# Mutating a minibinder against an ArsC family protein

The target is an ArsC family protein from *Sporosarcina newyorkensis*.

Target sequence: MIKSRVDQTLFSAQRLLSVHDLSENLFAMGEDQAIQTSFCYTDQKGGTKMTVTYYGYPKCGTCRKAKKWLENEEISFEEVNIAEQPPSEEELRMMIANSGLELKKFFNTSGMKYRELQLKDKLPNMTDDEKVVLLASDGMLLKRPIVTDGQRVTVGFNEAIFAETWQG

Starting binder sequence: MRERMKQLLFAAENAEAEGFTKEEVIELRKMLMEFHEEYGEEPDEEMTEQFFRAYDLFEEFIRRN

Computed backbone of the complex, before any changes:
């Protein structure tokens, strides 16, 4: 009943702004989790035998989209939970160099930890070595998902970029 | 999705006027955090600011009550 009362309260607030229902889009995202439980078994097919490393974290919505994309494309991958095992400093340096992206792109700028450490103001005054040490120290600072085969690197999820990078 | 963020921000900005209880605001904060994690697409600066503002307002309300 507490949950129902909160939903009714949000509905009342919506009447002051618009007629959109906040909760329905969140439940659409939940359907992906049910699909995920049905394929704990690694399935090898006669297609491309490419194995990548996928850095993500189970509650992250974009991470789940990327994982589902890799599964649908039948790309083999090793999953790393960045909250438990953030990439080492050495791994980060390699991925940053291989990506061709600015180091800032590897920071989760929308994250609570990024804000708590005031990194928007501090990053311009930090050396690259300091930034890498910081990223390796706390996986919640790391932009996710990250996918790499040891040479190519994608940061975040974009279906067109994934298709260009990982298909084939 | 911007609409959902704006609705959560509206609730945070108007929590006292709407008469939310502490328990209701705790649930709203939970919904905000779940939205932020579940949605997790490339939010722009405006959406990130709206998220932090809503979070701070919910935290302030909870602290006061």
């Amino acid at each position: 009943m507490i949950k129902s009362r909160v939903d009714q309260t949000l509905f009342s607030a919506q009447r002051l702004l618009s007629v959109h229902d906040l909760s329905e889009n969140l439940f659409a995202m939940g359907e992906d989790q049910a699909i995920q439980t049905s394929f704990c078994y690694t399935d090898q097919k006669g297609g491309t035998k490419m194995t990548v490393t996928y850095y993500g974290y189970p509650k992250c919505g974009t991470c789940r989209k990327a994982k589902k994309w890799l599964e649908n494309e039948e790309i083999s991958f090793e999953e790393v939970n960045i909250a438990e095992q953030p990439p080492s400093e050495e791994e980060l340096r390699m991925m940053i160099a291989n990506s061709g992206l600015e180091l800032k792109k590897f920071f989760n700028t929308s994250g609570m930890k990024y804000r708590e450490l005031q990194l928007k103001d501090k990053l311009p005054n930090m050396t690259d070595d300091e930034k890498v040490v910081l990223l390796a120290s706390d996986g919640m600072l790391l932009k996710r998902p990250i996918v790499t085969d040891g040479q190519r690197v994608t940061v975040g999820f974009n279906e067109a970029i994934f298709a260009e990078t990982w298909q084939g | 999705m911007r609409e959902r963020m704006k609705q959560l921000l509206f609730a945070a900005e108007n929590a006292e006027a709407e008469g939310f209880t502490k328990e209701e605001v705790i649930e709203l904060r939970k919904m905000l955090m779940e939205f932020h994690e579940e949605y997790g697409e490339e939010p722009d600066e405006e959406m990130t600011e709206q998220f932090f503002r809503a979070y701070d307002l919910f935290e302030e309300f909870i602290r006061r009550n």

Every structure and binding outcome here is a computed prediction, with no affinity measurement behind it.

## Round 1: F52Q

F52Q, in binder helix 3, is predicted to be severely damaging and is dropped. F52 rests against target G111, M112 and R115, whereas the glutamine variant cannot be placed reliably. A polar amide is probably a poor substitute for the ring's broad nonpolar face.

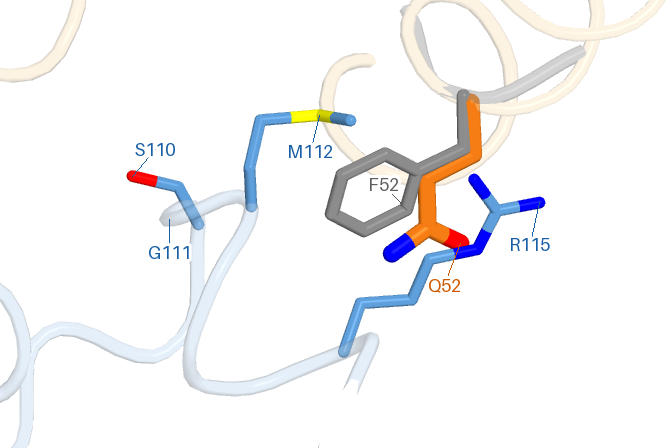
F52Q laid onto the earlier design's pose near target S110, G111, M112 and R115, with the old side chain gray, the new one orange and target residues blue. These views use one predicted model apiece and draw its polar contacts as dashes; some don't hold up in repeat predictions, and the text doesn't count them.

## Round 2: R4S and L28F

R4S in helix 1 and L28F in helix 2 are together predicted to be tolerated, without gain, so the template stays. S4 grazes target L16, where R4 has no lasting contact, and F28 loses the leucine's packing with target L10. The binder shifts, giving up contacts with target A13 and Q14 at no evident net cost.

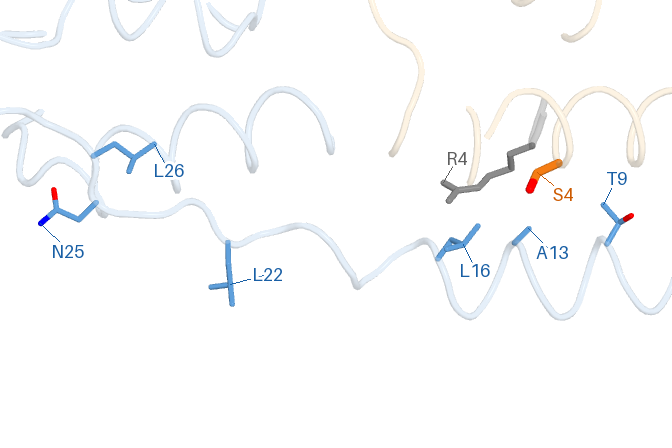
R4S beside target T9, A13, L16 and L22.

## Round 3: T48Y

T48Y, in helix 3, makes a poorer predicted binder and is set aside. The small threonine sits against target S110; with tyrosine, no dependable binding arrangement emerges. The ring may be too large for this spot.

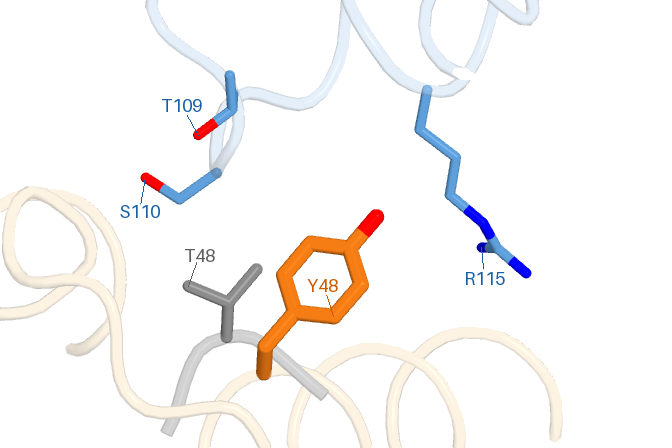
T48Y near target T109, S110 and R115.

## Round 4: F10W

F10W, in helix 1, leaves predicted binding about level and is not kept. F10 lies against target A13, L16 and L17, while W10 retains only A13. The two leucine contacts therefore seem to contribute little.

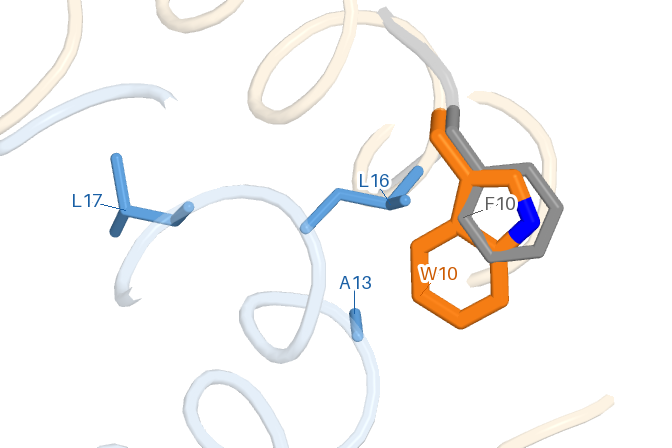
F10W with target A13, L16 and L17.

## Round 5: P43Y

P43Y, in the loop after helix 2, gives a far better predicted binder and becomes the template. Both residues merely brush target S110, so the larger changes lie elsewhere.

As the binder resettles, its G40 backbone hydrogen-bonds to target S110, and its E41 bonds to target N108 and, through the backbone, K143. Binder E42 loses its salt bridge with target K143, and binder F52 leaves target G111. Removing the rigid proline may let the end of helix 2 seat more closely.

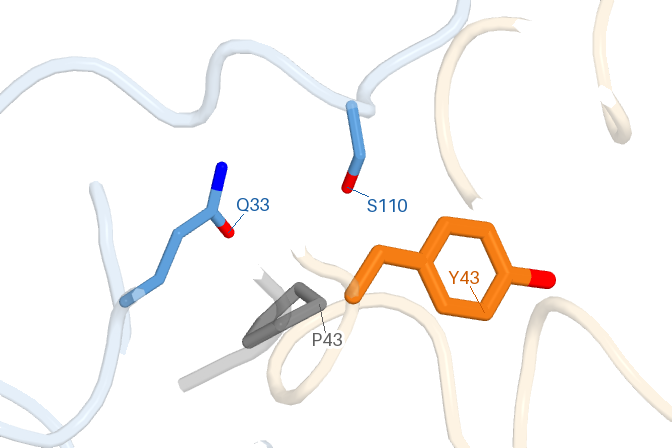
P43Y near target Q33 and S110.

## Round 6: M1F

M1F, at the binder's N-terminus, is predicted to be highly damaging, and methionine stays. M1 has a backbone hydrogen bond with target E24, while F1 has no persistent contact. One bond at a chain end does not readily explain so large a drop.

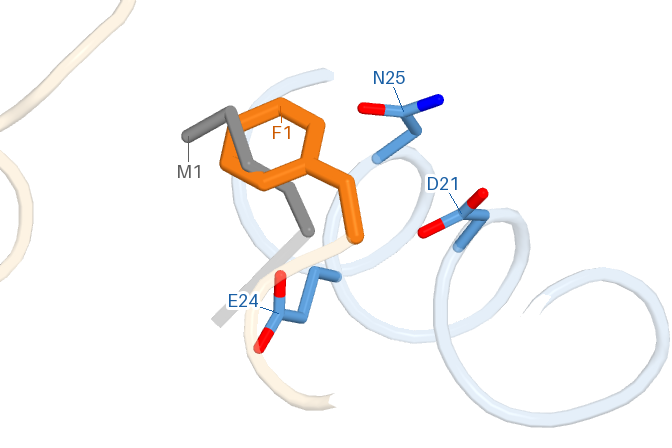
M1F near target D21, E24 and N25.

## Round 7: E27A and Y43R

Combining E27A in helix 2 with Y43R in the loop yields a much poorer predicted binder, which is discarded. A27 loses the glutamate's contact with target V6, and R43 loses the light touch on target S110. The binder moves, and its H36 also parts from S110. Arginine may be unwelcome near the target's lysines, but either mutation could be responsible.

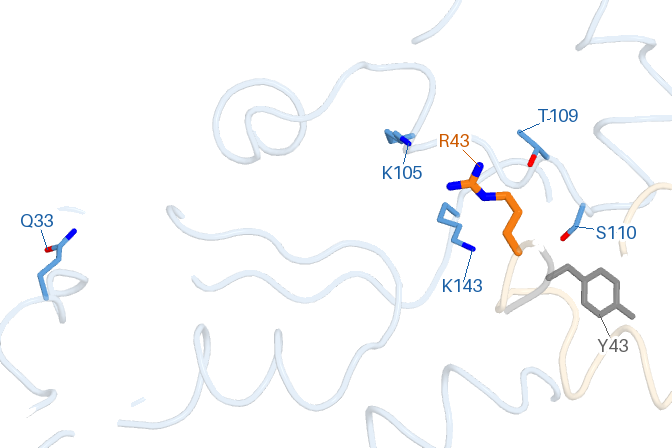
Y43R near target K105, T109, S110 and K143.

## Round 8: E41D

E41D, at the end of helix 2, is predicted to be tolerated but no better, so E41 remains. In a shifted arrangement, the shorter aspartate still contacts target T62 and R144, keeping the R144 salt bridge and the backbone bond to K143. It loses the K143 salt bridge and the hydrogen bonds to N108 and the R144 backbone, which appear dispensable in this template.

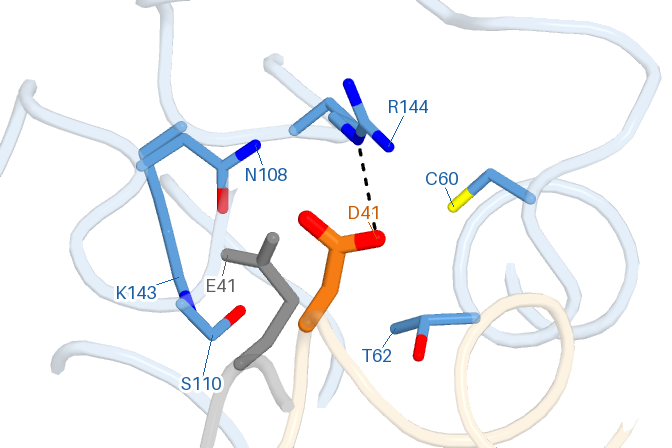
E41D among target T62, N108, K143 and R144.

## Round 9: M33L and Y43T

M33L in helix 2, paired with Y43T in the loop, is predicted to be damaging and goes no further. L33 lacks the methionine's contact with target M112. T43 skims target S110 as tyrosine does, but binder H36 no longer nestles against that serine. The cost cannot be assigned to one mutation.

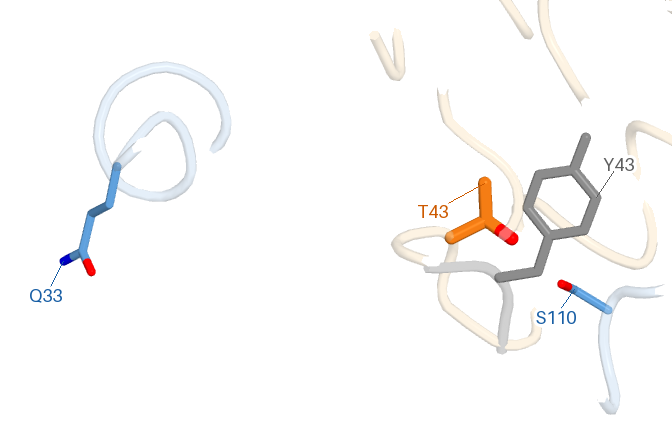
Y43T near target Q33 and S110.

## Round 10: E42K and F52W

With E42K in helix 2 and F52W in helix 3, the design is a far poorer predicted binder, and the template stands. E42 hydrogen-bonds to target T62 and pairs with K65, while F52 covers target S110, M112 and R115. The variant has no trustworthy placement. Charge repulsion from K65, crowding by tryptophan, or both could explain this.

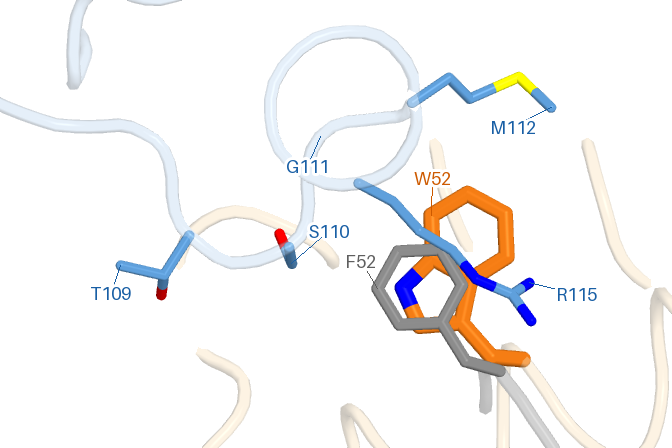
F52W near target S110, G111, M112 and R115.

## Round 11: L8F and E41Q

L8F in helix 1 and E41Q in helix 2 produce a better predicted binder, and both enter the template. Neither residue at position 8 holds a target contact. With the binder repositioned, Q41 keeps the glutamate's packing against target T62 and R144 and its hydrogen bonds with N108, K143 and R144, but loses the salt bridges. Negative charge seems unnecessary here, although the gain cannot be credited to Q41 alone.

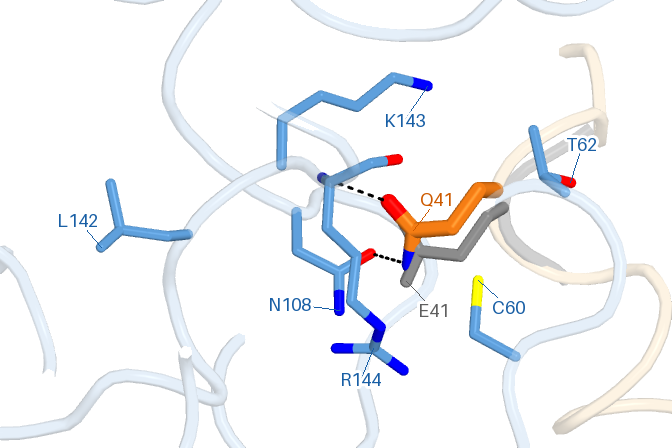
E41Q among target T62, N108, K143 and R144.

## Round 12: G40Q

G40Q, in helix 2, is predicted to be advantageous and is carried forward. Glutamine preserves the backbone bond to target S110 and adds a hydrogen bond to N108, using a side chain that glycine lacks. This plausibly outweighs the backbone bond between binder E37 and target G61, which is lost as the binder adjusts.

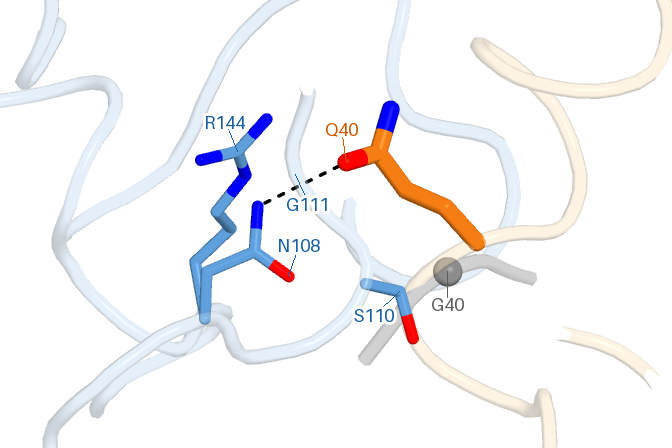
G40Q with target N108, S110, G111 and R144.

## Round 13: Q41D

Q41D, in helix 2, is a poorer predicted binder than the template and is rejected. Aspartate gains a salt bridge with target R144, but loses the N108 bond and trades contact with T62 for C60. The binder also shifts, detaching its E18 from target R5 and its E24 and L28 from target V6. Since aspartate also lacks the N108 bond in round 8, where it is tolerated, these distant losses may matter too.

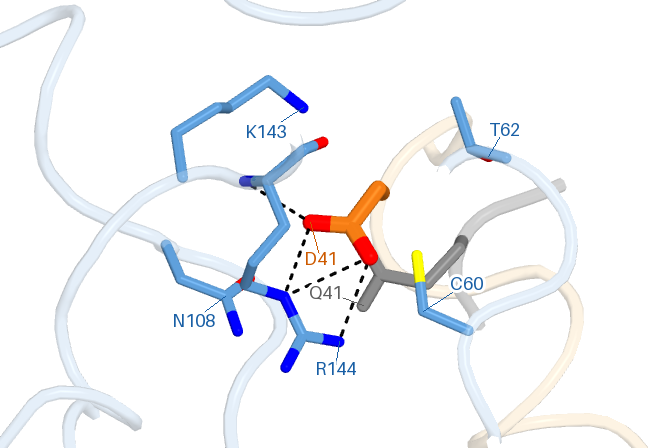
Q41D among target C60, T62, N108, K143 and R144.

## Round 14: E37A and Q40H

Together, E37A and Q40H in helix 2 are predicted to be damaging, and neither is retained. E37 leans on target K59, whereas A37 only grazes K59, C60 and G61. H40 keeps the backbone bond to target S110 and adds bonds to S110 and R144, but loses N108. The new bonds apparently fail to offset the pair's losses.

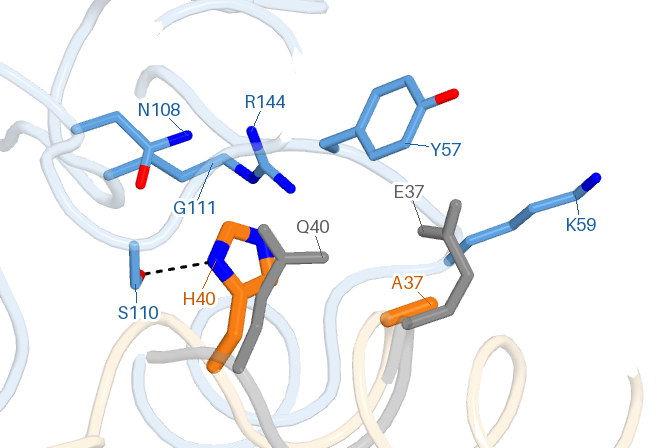
Q40H and E37A near target K59, N108, S110 and R144.

## Round 15: L28Q

Predicted binding hardly changes with L28Q in helix 2, so the template keeps leucine. Glutamine gives up the nonpolar contacts with target V6 and L10, and the displaced binder loses its E18 and E24 contacts with target R5 and V6. As in round 2, this patch seems secondary, so its loss alone is unlikely to explain round 13.

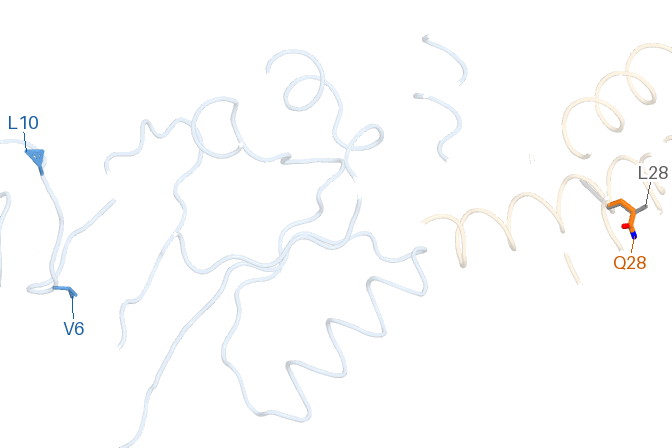
L28Q beside target V6 and L10.

## Round 16: Q41S

Q41S, in helix 2, gives a poorer predicted binder and is not adopted. Serine keeps target T62 and the backbone-mediated bonds with K143 and R144, but loses the N108 bond and the packing against R144. The binder moves, gaining bonds to target G61, T62 and S110 while shedding contacts with R5, V6 and M112. Glutamine's greater reach probably suits this template better.

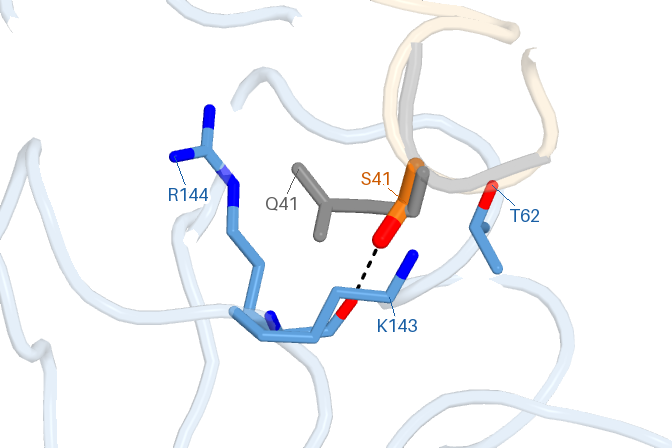
Q41S near target T62, K143 and R144, with the old binder laid onto the new pose.

## The best design

The round 12 template carries L8F, G40Q, E41Q and P43Y. It is a far better predicted binder than the starting design, with a confidently modelled interface.

Final binder sequence: MRERMKQFLFAAENAEAEGFTKEEVIELRKMLMEFHEEYQQEYDEEMTEQFFRAYDLFEEFIRRN

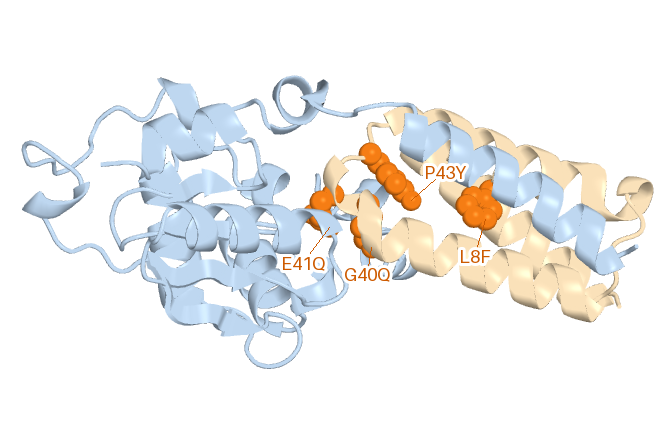
The whole final complex, with the target pale blue, the binder pale orange and side chains that differ from the start as orange spheres.

## What this target wants from a binder

The predictions favor a polar end to binder helix 2, fitted against the target's loops. Glutamines at binder positions 40 and 41 reach target N108, with further bonds to S110, K143 and R144, while binder E42 meets target T62 and K65. Tyrosine is favored over proline at binder position 43, probably through its effect on seating.

On helix 3, the predictions favor phenylalanine at 52, which joins binder F51 and Y55 around target M112, and a small residue such as threonine at 48. Binder positions 10 and 28, which start out facing the target's N-terminal helix, are more forgiving.

The predictions argue against glutamine at binder position 52, tyrosine at 48, phenylalanine at 1, and shortening Q41 to aspartate or serine. E27A with Y43R, M33L with Y43T, E42K with F52W, and E37A with Q40H are disfavored as pairs, with their individual effects unresolved.